# Mutating a nanobody against a bacterial PTS EIIB protein

The starting design is a 115-residue nanobody that sits across a helical patch and neighbouring loops of a bacterial PTS EIIB type-4 domain-containing protein.

Target sequence: MPFVLVRIDDRLIHGQVIMGWGHALNPDRIVLYSDEIARNPWERELCECSYTDSDVKVCVCSLEQFLQYLQSEEFTKEKIILLVESPKDLLRLLDCGVQISTVNVGGMHFREGKVKLNSYIYVDAEDVEIFHQISKRGVKIEGQDVPTAKKVDVISMIRKMAIFEK

Starting nanobody: QVQLVESGGGLVQAGGSLRLSCAASGFTYPPYFMAWYRQAPGKEREWVAAIDTDPGITKYADSVKGRFTISRDNAKNTVYLQMNSLKPEDTAVYYCYVKNYDKYWGQGTQVTVSA

The predicted pose of the binder on its target:
Amino acid sequence: MPFVLVRIDDRLIHGQVIMGWGHALNPDRIVLYSDEIARNPWERELCECSYTDSDVKVCVCSLEQFLQYLQSEEFTKEKIILLVESPKDLLRLLDCGVQISTVNVGGMHFREGKVKLNSYIYVDAEDVEIFHQISKRGVKIEGQDVPTAKKVDVISMIRKMAIFEK
Amino acid sequence: QVQLVESGGGLVQAGGSLRLSCAASGFTYPPYFMAWYRQAPGKEREWVAAIDTDPGITKYADSVKGRFTISRDNAKNTVYLQMNSLKPEDTAVYYCYVKNYDKYWGQGTQVTVSA
């Protein structure tokens, strides 16, 4: 499996946390899946320049570009970190047939109407429903902010807090 | 509530300088991108310059490279555009743009460069 990490982080490539993951996992490439950023040339370029390790390639992909990359020889030979902004983006990839066994949840910011699961994960009812749909596809959902932190089971946290459950 | 307040626009002669400021407030999380756009009468809004996170990475439109400098003061939550060697074609309303998870626009500040 070329993916060494598949991560939901609403900071994407920004901030020092992704540098820690890059150092710990030593990828060949970091792929950002975002249709919005992919269609904005300065935004794409800025994201692609923002990771300062010269040995790691950074690519922003639209859905179509990402699916093309998955069929490339480069994909089969590379160690890859995949970043997405939200659970919804991850579910979209799963629905397109992208094979992912485990997702890391590392950043979901507070917004009005969201409830705190822990210091780096806030969810609303839509997020919880999407996490259940991801889980039904056999994907393990683990919260972990930094590489040295203890992994937590996101579904278990949602159930324990009785948040948006029937 | 996010607020963006631009200032520093005005009338200046060609070859002159102006410094635009955009004070940002109300963010729960720091912005990932801060940028300036401009719009001349009868033209589409165009990107001018952008800065990503703390002060390392900047990008500029070709038309302003070498003349404009974007910068950021994190203590004041403020982004700046230093505009040097101004030309009449730089005349436009300049808009602050800020993005984290959502997109925010300022109200704009007029810059007029006379021949």

None of these binders has been made or assayed; all structures and binding effects are computed. Numbering runs sequentially along each chain and follows no antibody scheme.

Binder A35, Y37, W47, A50 and Y97 surround target W42, while binder F33 touches target H14, W42, E43, L46 and C47. Binder K59, K99, D102 and K103 form salt bridges with target E45, E43, R111 and E36, respectively. Each step mutates the best design so far, called the incumbent.

## Step 1: K59F+K99Y+Y101A

Set against the starting design, this variant is predicted to bind far worse. The mutations remove two salt bridges, to target E45 and E43, and the ring lying against target D10 and R111. The variant cannot be placed reliably, so its new contacts are unknown.

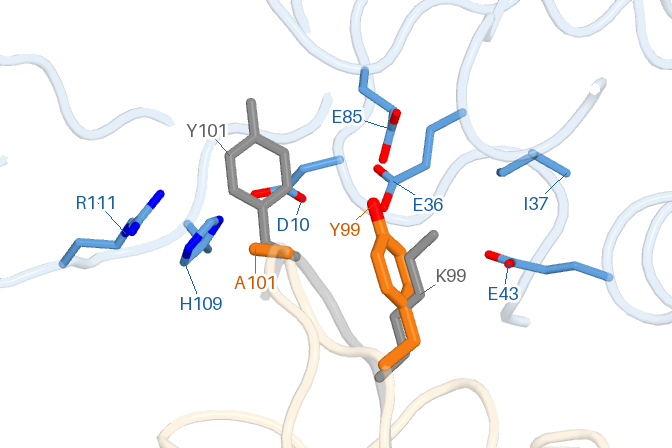
K99Y+Y101A laid onto the earlier pose near target D10, E43 and R111, with old side chains gray, new ones orange and target residues blue. The close-ups each come from a single predicted structure, whose polar contacts are dashed; some don't hold up in repeat predictions, and the text doesn't count them.

## Step 2: Y32E

With Y32E, predicted binding goes down. In CDR1, Y32 rests against target D10, R11 and H14 and hydrogen-bonds to the backbone of the first two. Glutamate only grazes them, and new hydrogen bonds from binder P30 and N100 to target R11 apparently cannot make up for the ring.

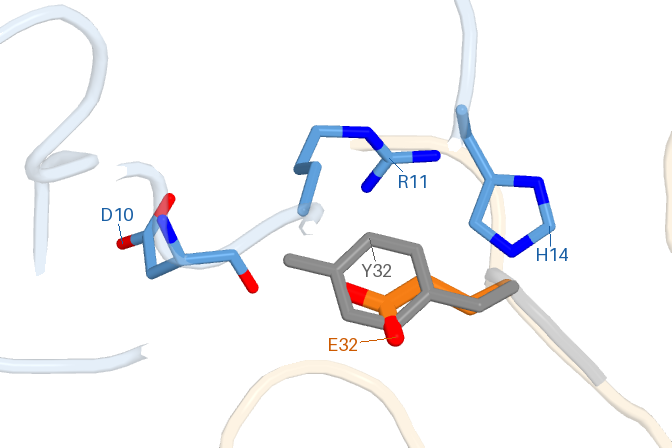
Y32E beside target D10, R11 and H14.

## Step 3: Y32H+Y101S

Introduced together, these mutations have little effect on modelled binding, and the starting design stays. H32 keeps the hydrogen bond to the target D10 backbone and lies against R11 and L12. In CDR3, S101 retains target R111 but loses D10. The smaller ring at 32 may do much of tyrosine's job.

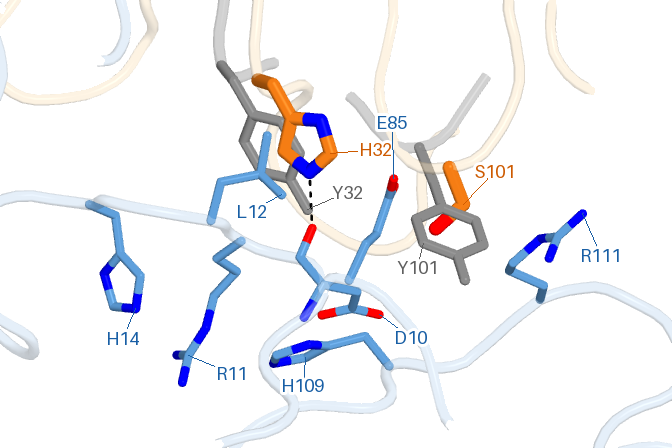
Y32H+Y101S near target D10, R11, L12 and R111.

## Step 4: T53V+D54F

Compared with the incumbent, this variant has superior predicted binding and replaces it. Neither CDR2 position had a steady contact; V53 still has none, and F54 only brushes target S50 and T52. Binder D52 gains a hydrogen bond to target S50, so the benefit may come indirectly from how the loop settles.

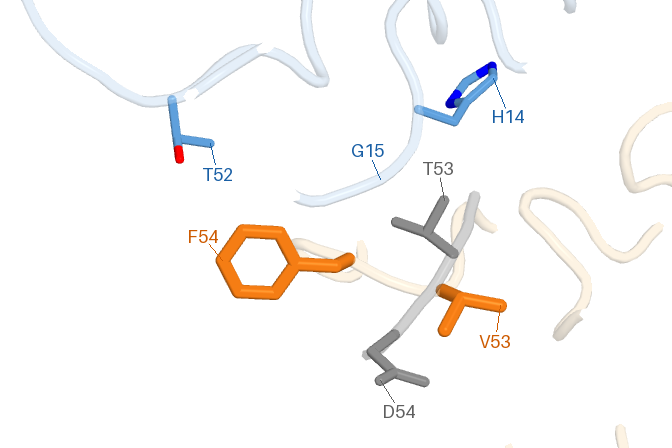
T53V+D54F near target H14, G15 and T52.

## Step 5: Y32Q+K59G

Computed binding drops sharply with this pair. Q32 merely skims target R11 and I13, where tyrosine lay against R11 and H14. Glycine gives up the salt bridge to target E45 and most contact with L46. The hydrogen bond from binder D52 also disappears.

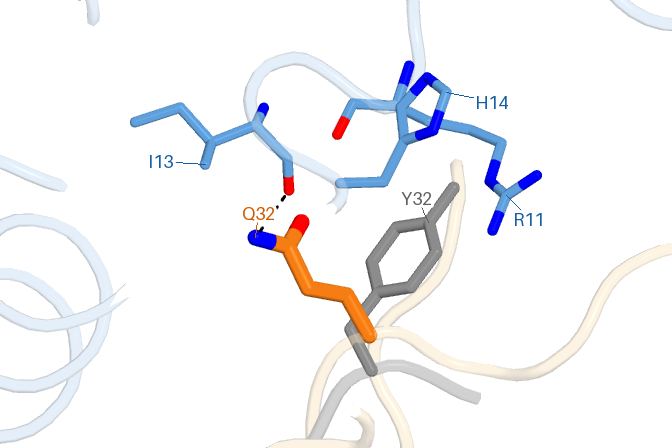
Y32Q beside target R11, I13 and H14.

## Step 6: F33P+A35Y+Y101V

These mutations severely impair predicted binding. P33 keeps only target H14 and L46, Y35 meets target E43 and L46 instead of W42, and V101 loses hydrogen bonds to target F110 and R111. Binder A50 and Y97 also leave target W42, suggesting that the pocket around it is disrupted.

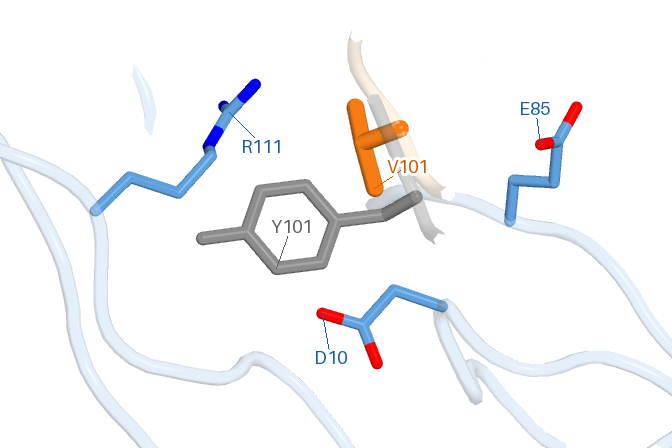
Y101V near target D10, E85 and R111, with the old binder laid onto the new pose.

## Step 7: Y29S+D52W+D102Q

Against the incumbent, this variant's expected binding is far inferior. The replaced residues supplied a contact with target H109, a hydrogen bond to S50 and a salt bridge to R111. No dependable pose emerges, and the loss cannot be assigned to one mutation.

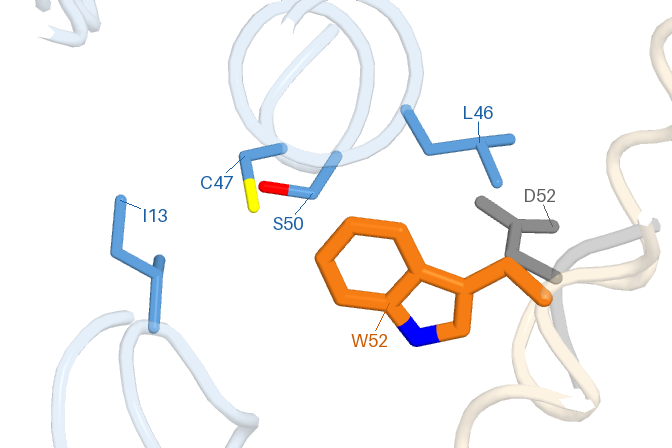
D52W near target I13, L46, C47 and S50.

## Step 8: K59Q

With K59Q alone, predicted binding falls steeply. Glutamine still reaches target E45 and L46 but cannot form lysine's salt bridge. The positive charge is probably what matters, consistent with the large losses in the variants carrying K59F and K59G.

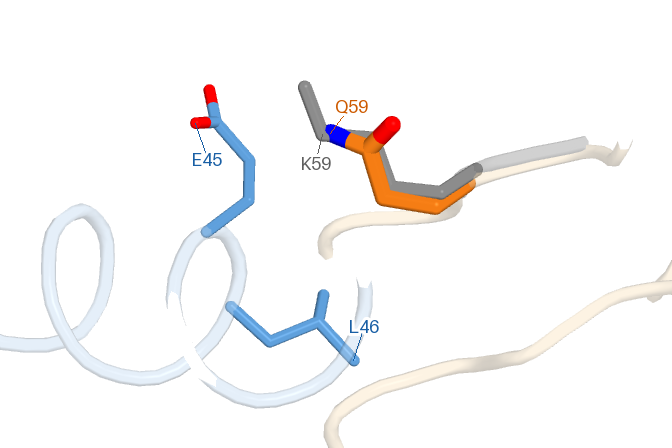
K59Q beside target E45 and L46.

## Step 9: F33R+Y101H

In this binder, the pair impairs modelled binding. R33 gains a salt bridge to target E43 but loses H14, W42 and C47. H101 hydrogen-bonds to target D10 in place of F110 and R111. The new polar contacts seem a poor exchange for those lost.

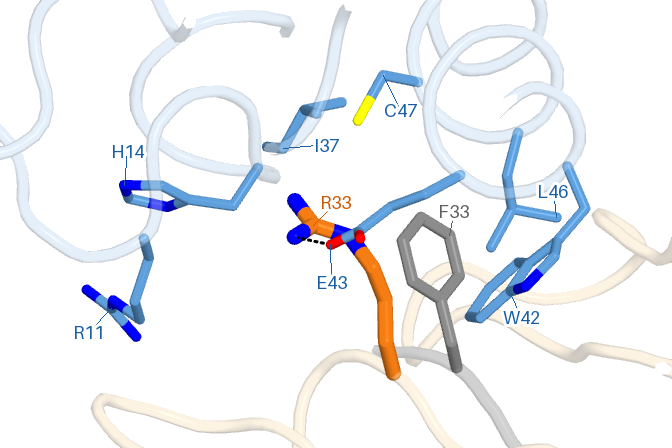
F33R among target H14, W42, E43, L46 and C47.

## Step 10: P31L

The P31L variant is predicted to bind better than the incumbent and is carried forward. Neither proline nor leucine steadily touches the target, while binder Y101 shifts from target R111 to R11. These contacts do not explain the gain.

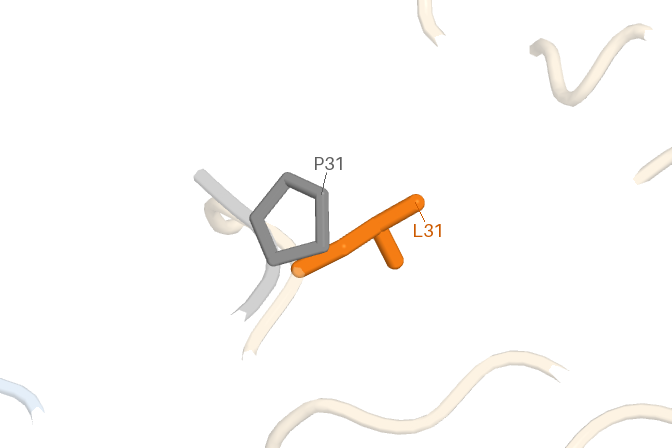
P31L, with no target residue close enough to draw.

## Step 11: Y32L

Expected binding goes down with Y32L. Leucine touches target R11 and H14, where the incumbent's tyrosine touches only H14, and binder Y101 trades target R11 and H109 for E85 and R111. Taken with the earlier steps, this suggests that position 32 prefers a flat aromatic ring to hydrophobicity alone.

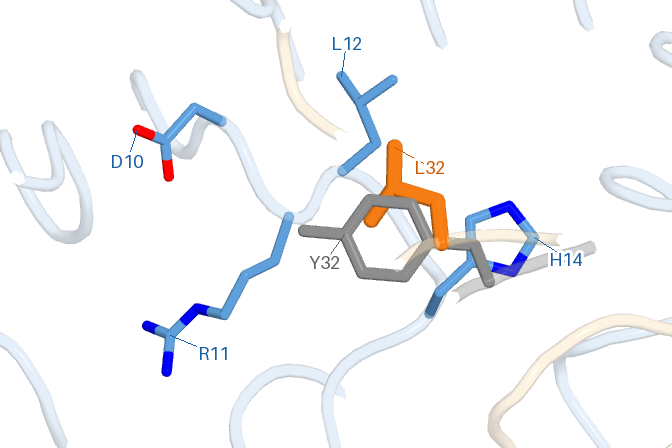
Y32L beside target D10, R11, L12 and H14.

## Step 12: Y29S+F33N

Together these mutations weaken predicted binding. S29 loses tyrosine's contact with target H109 and its hydrogen bond to the F110 backbone. N33 keeps only target W42. Both small polar residues probably cover too little of the surface.

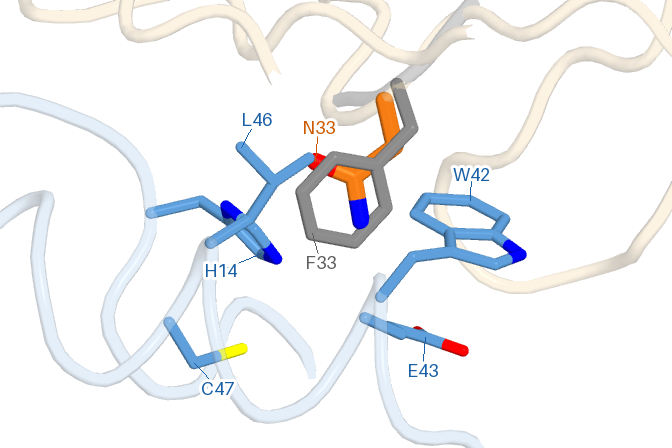
F33N among target H14, W42, E43, L46 and C47.

## Step 13: F33I+F54D+I57V

This variant's computed binding is about level with that of the incumbent, which stays. I33 preserves phenylalanine's contacts except target C47, and V57 keeps target L46 and C49. Binder D54 and D52 gain hydrogen bonds to target Q16 and H14. The hydrophobic swaps appear tolerable, although gains and losses may cancel.

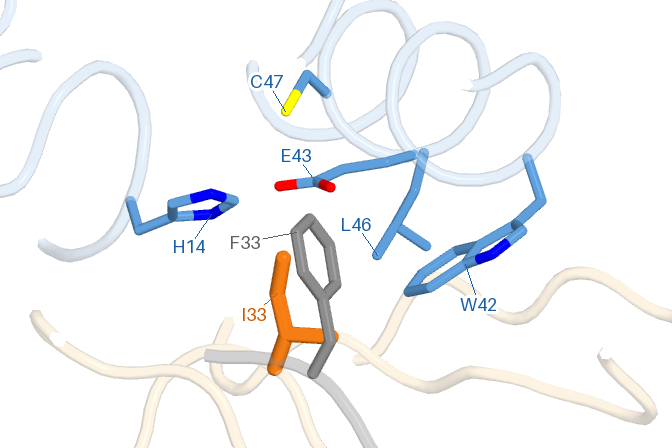
F33I among target H14, W42, E43, L46 and C47.

## Step 14: I57P+Y101W

With this pair, modelled binding declines. P57 still meets target L46 and C49, and W101 keeps target D10 and H109 while exchanging R11 for R111. Proline may strain the CDR2 backbone, but the contacts give no clear cause.

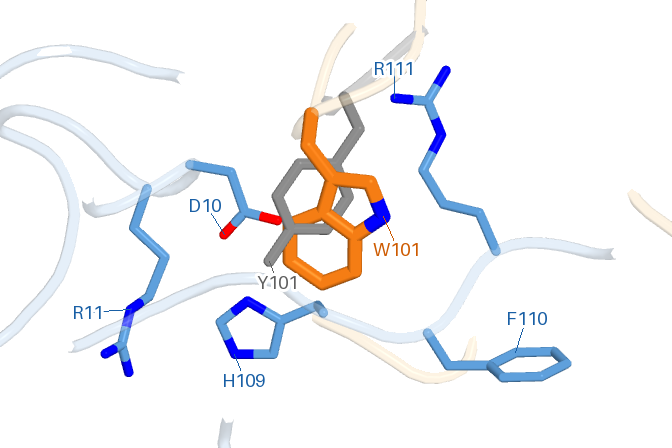
Y101W near target D10, R11, H109 and R111.

## Step 15: A50V+I57F

These mutations greatly impair predicted binding. Both larger residues keep their partners: target W42 for V50, and target L46 and C49 for F57. However, binder F33, A35 and P55 lose target C47, W42 and S50, respectively, as though the added bulk props the interface open.

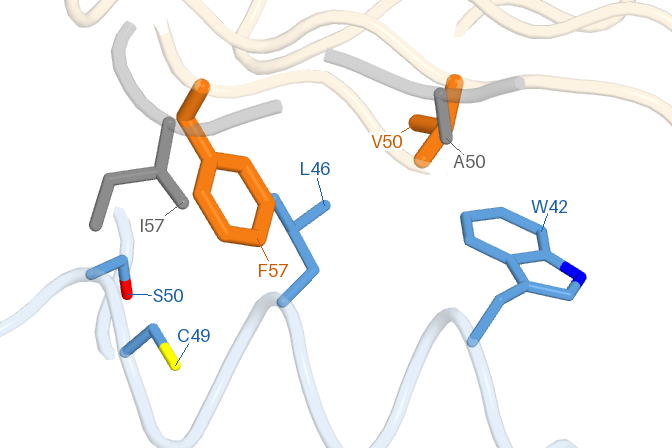
A50V+I57F beside target W42, L46, C49 and S50.

## Step 16: F33Q+I57M

Set against the incumbent, this variant is expected to bind much more weakly. Q33 loses target W42, E43 and C47, and M57 loses target L46. Thinner hydrophobic cover of the helix is a likely cause.

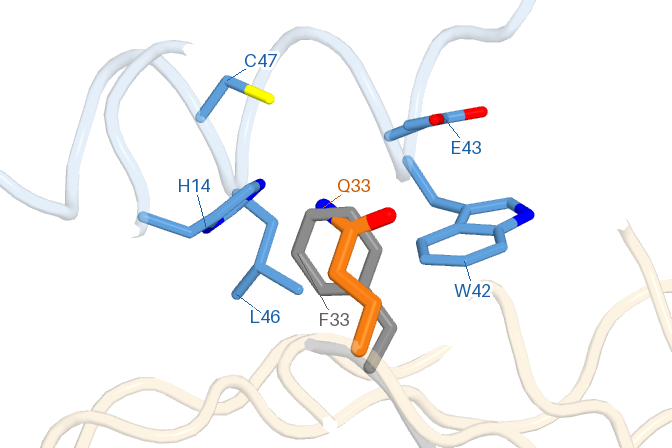
F33Q among target H14, W42, E43, L46 and C47.

## Step 17: L31K+Y32W+P55T

Predicted binding goes up with these mutations, and all three are kept. W32 spans target R11 and H14, where tyrosine reached only H14. Position 31 still has no steady contact, and T55 only grazes target S50, where proline rested on S50 and T52. The larger ring is a plausible contributor, but its effect is not isolated.

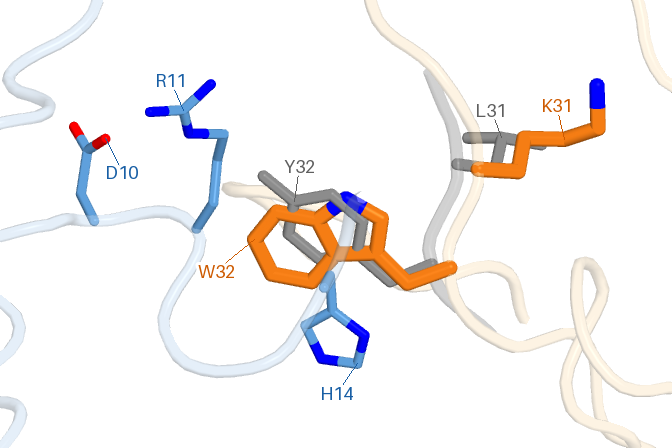
L31K+Y32W near target D10, R11 and H14.

## Step 18: I57L

Introducing I57L leaves computed binding about the same, so it is not adopted. Leucine keeps target C49 but loses L46, suggesting that this particular contact is dispensable.

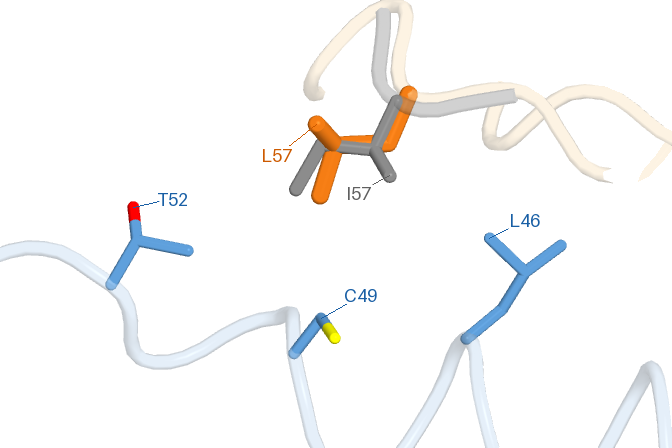
I57L beside target L46, C49 and T52.

## The design with P31K+Y32W+T53V+D54F+P55T

The best design overall comes from step 17. It is predicted to bind far better than the start, with a confidently modelled interface.

Final nanobody: QVQLVESGGGLVQAGGSLRLSCAASGFTYPKWFMAWYRQAPGKEREWVAAIDVFTGITKYADSVKGRFTISRDNAKNTVYLQMNSLKPEDTAVYYCYVKNYDKYWGQGTQVTVSA

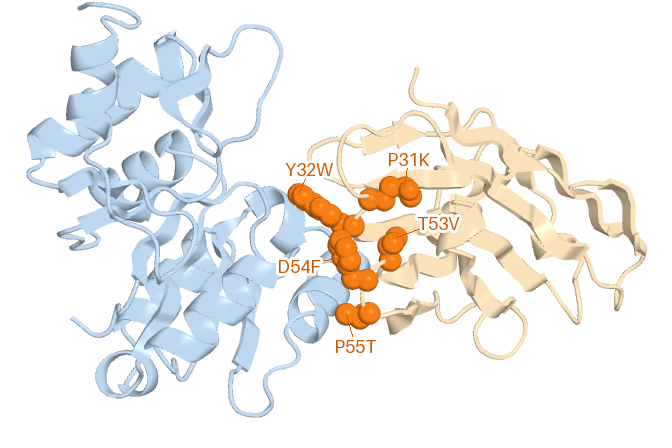
The final complex, with the target pale blue, the binder pale orange and side chains that differ from the start as orange spheres.

## What this target wants from a binder

The predictions favor a close hydrophobic fit around target W42 and L46. On the binder, that means aromatic Y37, W47 and Y97, small residues at 35 and 50, phenylalanine or perhaps isoleucine at 33, and a branched aliphatic residue at 57. Against the target loops, they favor an aromatic ring at binder position 32, alongside Y29 and Y101, although serine at 101 is tolerated in one combination.

They also favor keeping the binder's complementary charges: K59, K99, D102 and K103. Only K59 is mutated alone, and it appears important even though its salt bridge to target E45 is not evident in the final model. Binder positions 31, 53 and 54 offer room for predicted gains despite little direct contact.

The clearest things to avoid are neutralizing K59 and removing the ring at 32. Polar residues or proline at 33, and extra bulk at 35, 50, 52 or 57, also accompany predicted losses, though only in combined mutations.